The target was a type II toxin-antitoxin system RelE/ParE family toxin from Aliihoeflea.

Target sequence: MELDIFVAPAARDDLDNAARYLAQRNPQAAISLFQQFDHLVDLIRARPFMGPAVASIKFIDMRKATMPPYVVYYRVTESAIEIARILHHARESERQKL

Starting minibinder sequence: GIKIKLKKGYLGEPYAVVEIYDDGEFIAQIFVVPEVKNPEPEYYSDDKEEVDKILEENKEEIKEAVKKAYELVEEALQ

Backbone model:
């Protein structure tokens, strides 16, 4: 039985911003980002605990999975997988304050 | 076994993947990008204890592979 995927508003904004940045430089790159995101979501759905846990008191049960140059932060609940944020590697330290 | 693959990101930026196999079965991978200093493995098996054991048993070889992966990426950035 597969869990439902929920993309939080902040993660949707993150993905849209990343896609816009890439499309300005190469439209095919933005398409590839969406395709890779769909693929990563399928991997997470099949193996929800594949990503290492994020070491943070404020983000208990938060995990991360890499889609270079981005990191997808997600949480697994009893009923769903919530994609919480999608952040560039270079900005990871700024986002650890989530 | 351990395999290192050099790859290109969406805009051509290089990165590497260290792939970890046990008896030909893919069990984990480590993404190596220039900005991240201590990359963590992502598992491809639900048996976490077995993966942790294999990673620990091979940790020096994995460290060498990660070091080589960084070198390959840095060469590609030239």
């Amino acid at each position: 039985m597969e869990l439902d995927i929920f993309v939080a508003p902040a993660a949707r904004d993150d993905l849209d911003n990343a896609a816009r940045y890439l499309a300005q430089r190469n439209p095919q790159a933005a398409i590839s980002l969406f395709q890779q995101f769909d693929h990563l979501v399928d991997l997470i759905r099949a193996r929800p605990f594949m990503g290492p846990a994020v070491a943070s008191i404020k983000f208990i049960d938060m995990r991360k999975a890499t889609m270079p140059p981005y990191v997808v932060y997600y949480r697994v609940t009893e009923s769903a997988i919530e994609i919480a944020r999608i952040l560039h590697h270079a900005r990871e330290s700024e986002r650890q304050k989530l | 076994g351990i395999k290192i693959k050099l790859k290109k990101g969406y805009l051509g930026e290089p990165y590497a993947v260290v792939e970890i196999y046990d008896d030909g079965e893919f069990i984990a991978q480590i993404f190596v990008v220039p900005e991240v200093k201590n990359p963590e493995p992502e598992y491809y098996s639900d048996d976490k204890e077995e993966v942790d054991k294999i990673l620990e048993e091979n940790k020096e070889e994995i460290k060498e592979a990660v070091k080589k992966a960084y070198e390959l990426v840095e060469e590609a950035l030239q």

All structures and changes in binding described here were computed, and none was measured.

## Round 1: Leu11→Ala

In the starting design, the first template, the binder's loop residue Leu11 packed against target Leu22 and Arg25. Shortening it to alanine made predicted binding far weaker. No reliable pose was obtained, which suggested that a methyl group supplied too little nonpolar surface here. The template was unchanged.

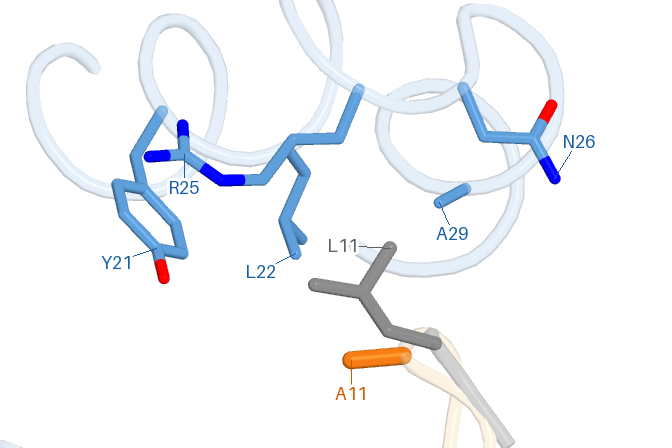
Leu11→Ala overlaid on the earlier pose near target Leu22 and Arg25, with the old side chain gray, the new one orange and target residues blue. Throughout, dashed lines are the polar contacts of just the one model drawn; the description keeps to bonds found in a majority of the models.

## Round 2: Tyr44→Leu

Binder Tyr44, in a loop, lay against target Leu43 and Met50 and made a backbone hydrogen bond to Arg47. With leucine in its place, predicted affinity was much higher, and the variant became the template. Leu44 kept the hydrogen bond but lost the packing, so the contacts did not explain the gain. A smaller nonpolar side chain may simply have been easier to accommodate.

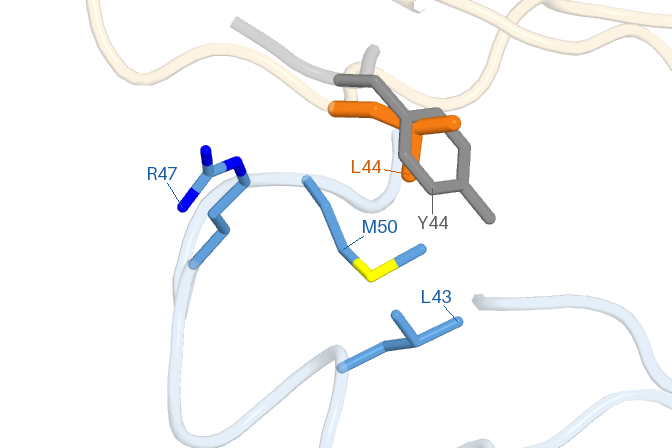
Tyr44→Leu beside target Leu43, Arg47 and Met50.

## Round 3: Val33→Met + Lys48→Asn

The binder's loop residue Val33 rested on target His89, while Lys48, in the binder's first helix, had no persistent partner. Together the edits were predicted to be beneficial, and both were carried forward. Met33 retained His89 and also reached target Thr66, Pro68 and Pro69, whereas Asn48 only grazed Phe49. The longer, flexible methionine plausibly covered more nonpolar surface, although neither edit was tested alone.

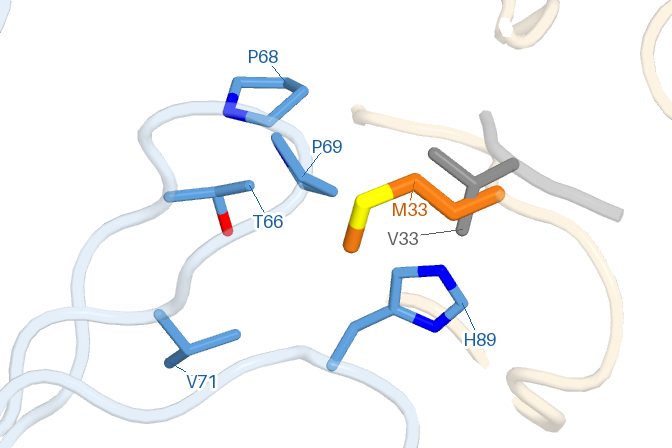
Val33→Met among target Thr66, Pro68, Pro69, Val71 and His89.

## Round 4: Pro34→Arg + Glu42→Ala

Both edits fell in binder loops. Pro34 brushed target His89, and Glu42 packed on target Ala65 and Thr66, hydrogen bonding to the backbone and side chain of the latter. The variant was far inferior by the score and was discarded. Arg34 found no lasting contact, Ala42 merely skimmed target Met50, and binder Met33 lost Thr66. Removing the carboxylate that bonded to the target strand was a likely cause, but the arginine could have contributed.

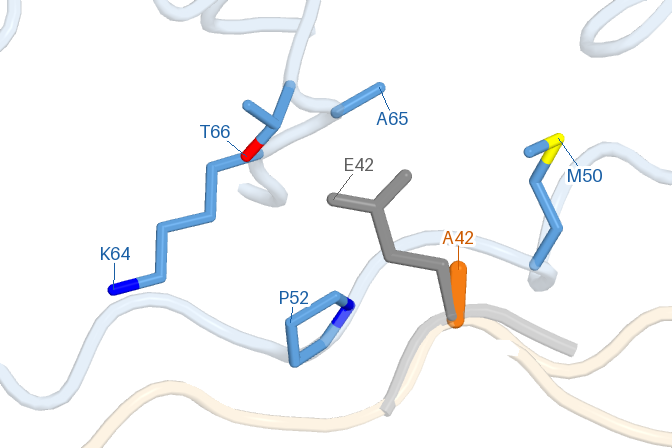
Glu42→Ala near target Met50, Ala65 and Thr66.

## Round 5: Leu11→Ile + Glu42→Arg

This round altered binder Leu11, which contacted target Leu22 and Arg25, and binder Glu42, the hydrogen-bonding partner of target Thr66. Predicted affinity was much lower, and the template stood. The complex could not be modelled with confidence. Arginine replaced a hydrogen-bond acceptor with a larger donor of opposite charge, a more drastic change than exchanging leucine for its isomer, so suspicion fell mainly on position 42.

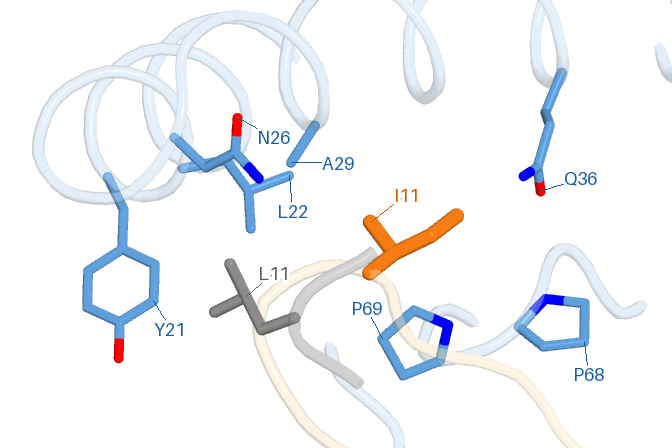
Leu11→Ile near target Leu22, Ala29, Gln36 and Pro69.

## Round 6: Tyr15→Lys

Tyr15, on the binder's second strand, packed against target Pro68. Lysine at this position was predicted to be strongly deleterious and was not kept. The variant had no dependable pose. Aromatic rings stack well against proline, and a flexible, charged chain was probably a poor substitute for that flat face.

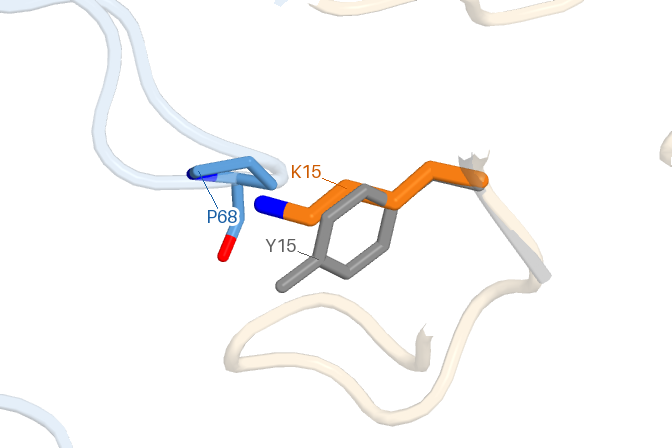
Tyr15→Lys overlaid on the earlier pose beside target Pro68.

## Round 7: Leu11→Ile + Pro34→Val

In the template, binder Leu11 still lay on target Leu22 and Arg25, and binder Pro34 made only glancing contact with target His89. Predicted binding was stronger with the two edits, and both entered the template.

Ile11 occupied a different patch, formed by target Ala29, Ser32, Gln36 and Pro69, while Val34 remained at the fringe of His89. Binder Tyr10 gave up target Leu22, Ser32 and Leu33, but binder Glu13 gained packing on Pro69 and hydrogen bonds to His88 and His89. The loop appeared to have settled into a more favorable position, though the credit could not be divided between the edits. The tolerance of isoleucine also pointed to Arg42 as the problem in round 5.

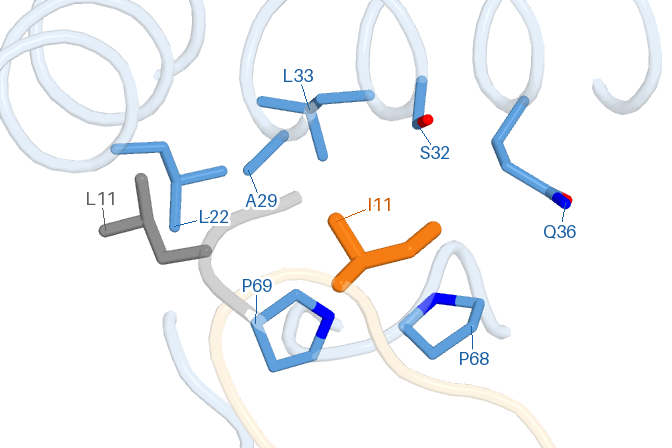
Leu11→Ile, with the old binder overlaid on the new pose, near target Ala29, Ser32, Gln36 and Pro69.

## Round 8: Asp23→Asn

Asp23 sat in a binder loop with no regular contact to the target. Its conversion to the amide was predicted to be essentially neutral, and the template was retained. Asn23 was equally uninvolved, consistent with a charge that mattered little at this distance from the interface.

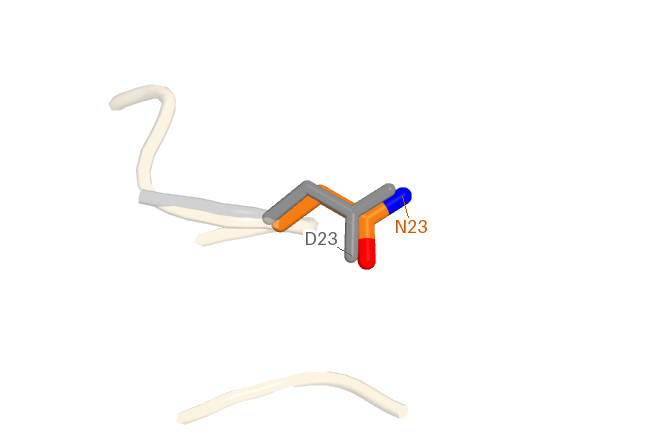
Asp23→Asn, with no target residue close enough to be drawn.

## Round 9: Asp23→Asn + Glu25→Trp

The same amide edit was combined with tryptophan in place of Glu25, on the binder's third strand. Neither original residue engaged the target. The pair was expected to hurt binding and was set aside. The new residues made no sustained contact either. Since Asn23 alone had been neutral, Trp25 was the probable cause, for a reason the contacts did not reveal.

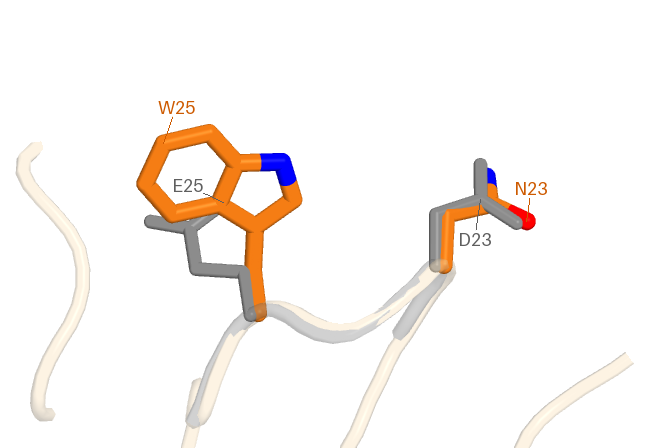
Asp23→Asn + Glu25→Trp, with no target residue near enough to appear.

## Round 10: Phe31→Val + Leu44→Tyr

Phe31, on the binder's third strand, packed against target Thr66 and Pro68. Binder Leu44 by now leaned on target Leu43 as well as making its backbone hydrogen bond to Arg47. Predicted affinity was far lower after the edits, and neither was adopted.

Val31 kept the same partners, and Tyr44 regained Met50 but lost the bond to Arg47. Elsewhere, binder Glu35 and Glu40 no longer packed on target Ala90 and Pro52, respectively. The result agreed with the preference for leucine in round 2, although losing the phenylalanine ring may have added to the cost.

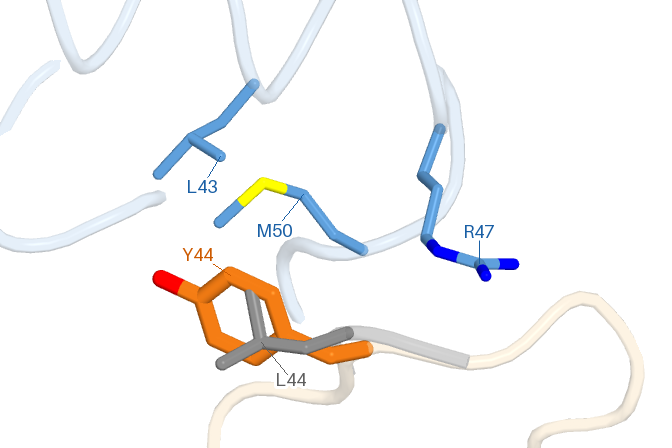
Leu44→Tyr beside target Leu43, Arg47 and Met50.

## Round 11: Glu42→Met

Binder Glu42, which lay on target Ala65 and Thr66 and hydrogen bonded to the latter, was now edited alone. Methionine made predicted binding much weaker, leaving the template as it was. No credible pose emerged. Methionine is similar in length to glutamate but a poor hydrogen-bond acceptor, so the site seemed to need the polar head group. That reading also fitted the earlier variants carrying alanine and arginine.

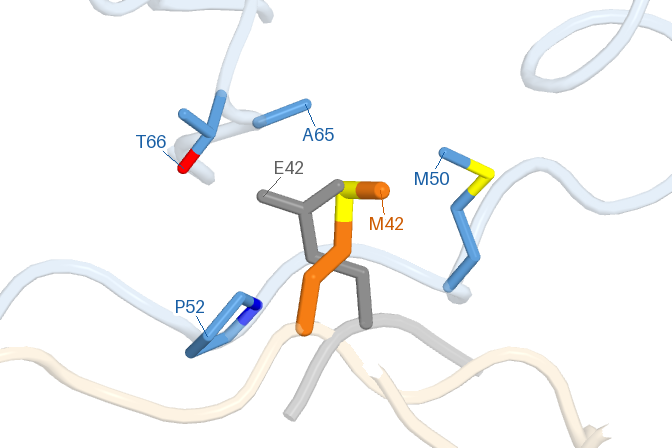
Glu42→Met near target Met50, Pro52, Ala65 and Thr66.

## Round 12: Val34→Leu

Binder Val34 only just reached target His89. The leucine variant was inferior by the score and was dropped. Leu34 made the same marginal contact, so the interface offered no clear explanation. Valine, branched close to the backbone, may have restrained the loop more suitably.

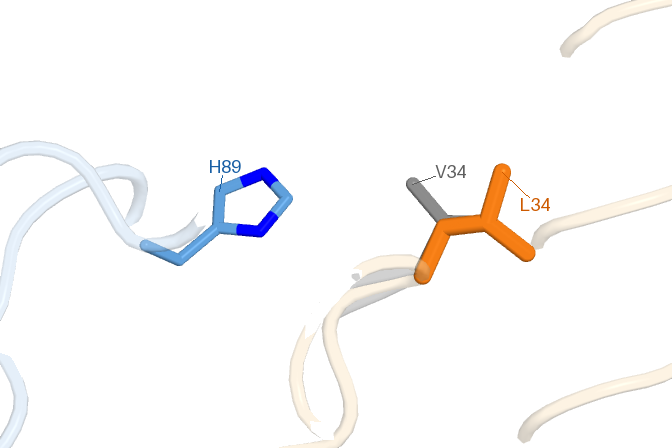
Val34→Leu beside target His89.

## Round 13: Ile11→Pro + Glu35→Ala

Binder Ile11 packed on target Ala29, Ser32, Gln36 and Pro69. Glu35, in another binder loop, lay against target His89 and Ala90 and formed a backbone hydrogen bond with His89. The combination was predicted to be highly deleterious and went no further. Its placement on the target was uncertain. Proline could have distorted the first loop and alanine removed packing from the other, and either might have sufficed.

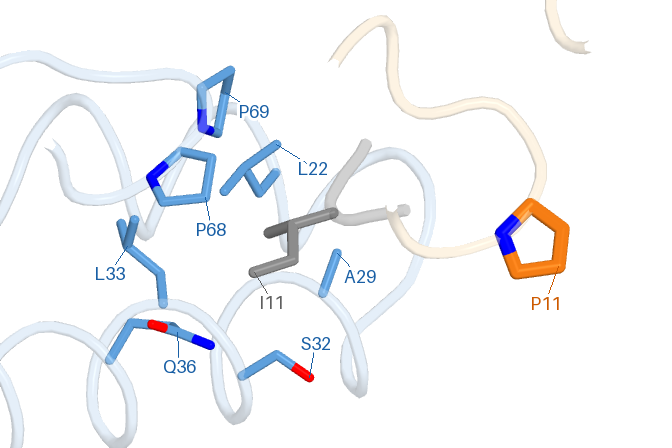
Ile11→Pro overlaid on the earlier pose near target Ala29, Ser32, Gln36 and Pro69.

## Round 14: Gln29→Phe

Gln29, on the binder's third strand, lightly touched target Leu43 and Met50. Phenylalanine there was expected to hurt binding severely, and the template was kept. The model yielded no trustworthy pose. Although both target neighbors were hydrophobic, there may have been too little room for a rigid ring, or the glutamine amide may have been needed within the binder.

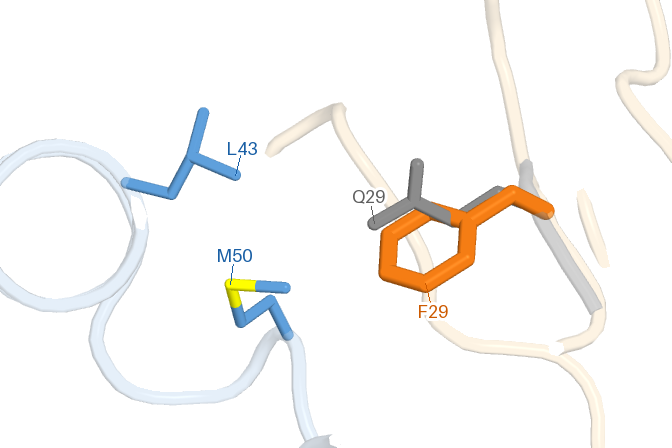
Gln29→Phe overlaid on the earlier pose beside target Leu43 and Met50.

## Round 15: Ile11→Glu + Phe31→Asn

Polar residues replaced binder Ile11, which sat between target Pro69 and the helix bearing Ala29, and binder Phe31, which covered target Thr66 and Pro68. Predicted affinity was markedly lower, and the edits were rejected.

The binder shifted on the target, and Glu11 had no stable partner. Asn31 retained the contacts of phenylalanine and added a hydrogen bond to Thr66, but binder Glu13 lost its bonds to target His88 and His89, and binder Glu35 left Ala90. The new bond apparently could not compensate for the lost hydrophobic surface, although the share of each edit was unknown.

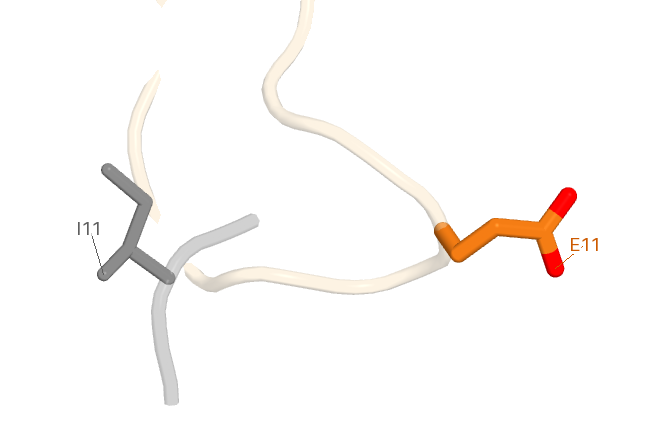
Ile11→Glu, with the old binder overlaid on the new pose and no target residue within drawing distance.

## Round 16: Gln29→Tyr + Ser45→Trp

Binder Gln29 lay at the edge of target Leu43 and Met50, and the binder's loop residue Ser45 grazed target Arg47. With aromatic residues at both positions, predicted binding was far weaker, so the template did not change. No convincing pose was found. Tyrosine may have met the same difficulty as phenylalanine in round 14, and the effect of the tryptophan could not be separated from it.

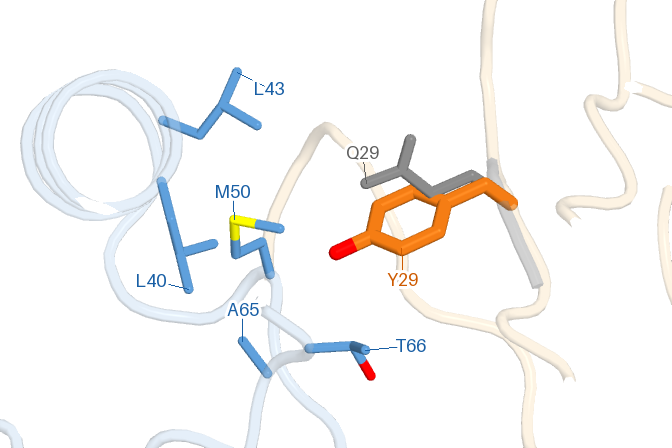
Gln29→Tyr overlaid on the earlier pose near target Leu43, Met50, Ala65 and Thr66.

## Round 17: Glu35→Arg + Leu44→Glu

Binder Glu35 contacted target His89 and Ala90, while binder Leu44 packed on target Leu43 and made a backbone hydrogen bond to Arg47. By the score this variant was greatly inferior, and it was not retained. Its binding mode could not be established. Reversing the charge beside His89 and placing a carboxylate against Leu43 were both plausible liabilities, and the nearby Arg47 did not rescue the pair.

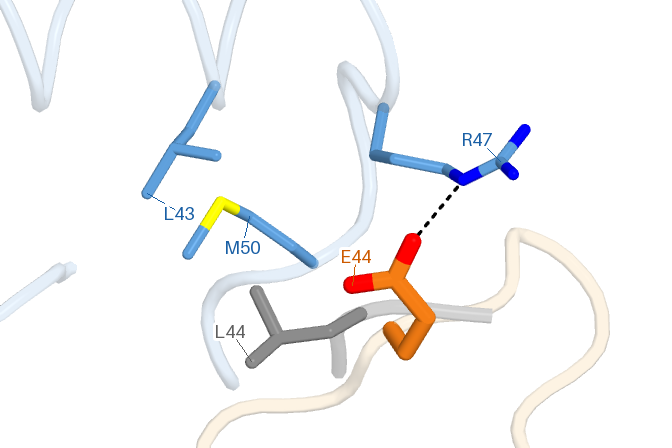
Leu44→Glu beside target Leu43, Arg47 and Met50.

## The final design and what the target favored

The best design was the template from round 7, carrying Leu11→Ile + Val33→Met + Pro34→Val + Tyr44→Leu + Lys48→Asn. Its interface was modelled with confidence, and its predicted affinity was far higher than that of the starting design.

Final sequence: GIKIKLKKGYIGEPYAVVEIYDDGEFIAQIFVMVEVKNPEPEYLSDDNEEVDKILEENKEEIKEAVKKAYELVEEALQ

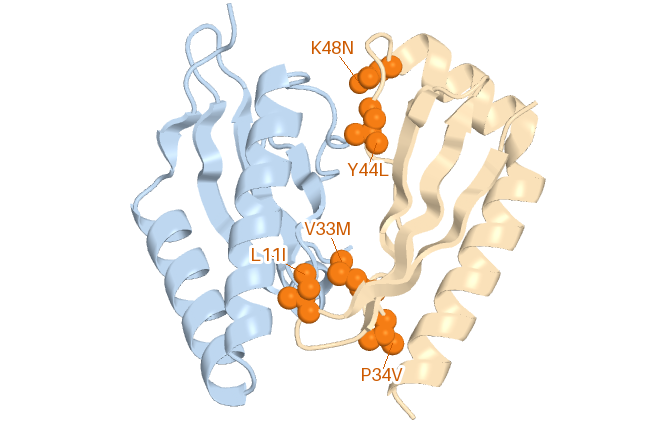
The final complex, with the target pale blue, the binder pale orange and side chains that differ from the start as orange spheres.

The predictions favored nonpolar cover around target Pro68 and Pro69. The binder supplied this through a sizeable aliphatic residue at position 11, an aromatic ring at 15, and Phe31 and Met33, although the evidence for the last two came only from paired edits. Beside target Leu43, leucine was preferred to tyrosine at binder position 44.

Polar contacts surrounded this cover. The best supported was binder Glu42, bonded to target Thr66, since every variant replacing it had much weaker predicted binding. Binder Glu13 and Glu35 engaged the target's His88 to Ala90 segment. The final model also showed salt bridges from binder Glu40 and Asp46 to target Lys64 and Arg47, respectively, and hydrogen bonds from binder Tyr43 and Asn48 to the backbone of target Met50 and Phe49, none of them tested in isolation.

The predictions argued against alanine at binder position 11, lysine at 15, aromatic rings at 29, leucine in place of Val34, and loss of the carboxylate at 42. Less directly, they disfavored proline or glutamate at 11, tryptophan at 25, glutamate at 44 and replacement of Glu35. Overall, they favored moderately sized hydrophobic side chains in the contact loops, with the aromatic residues over Pro68 and the acidic partners of the target's polar groups left in place.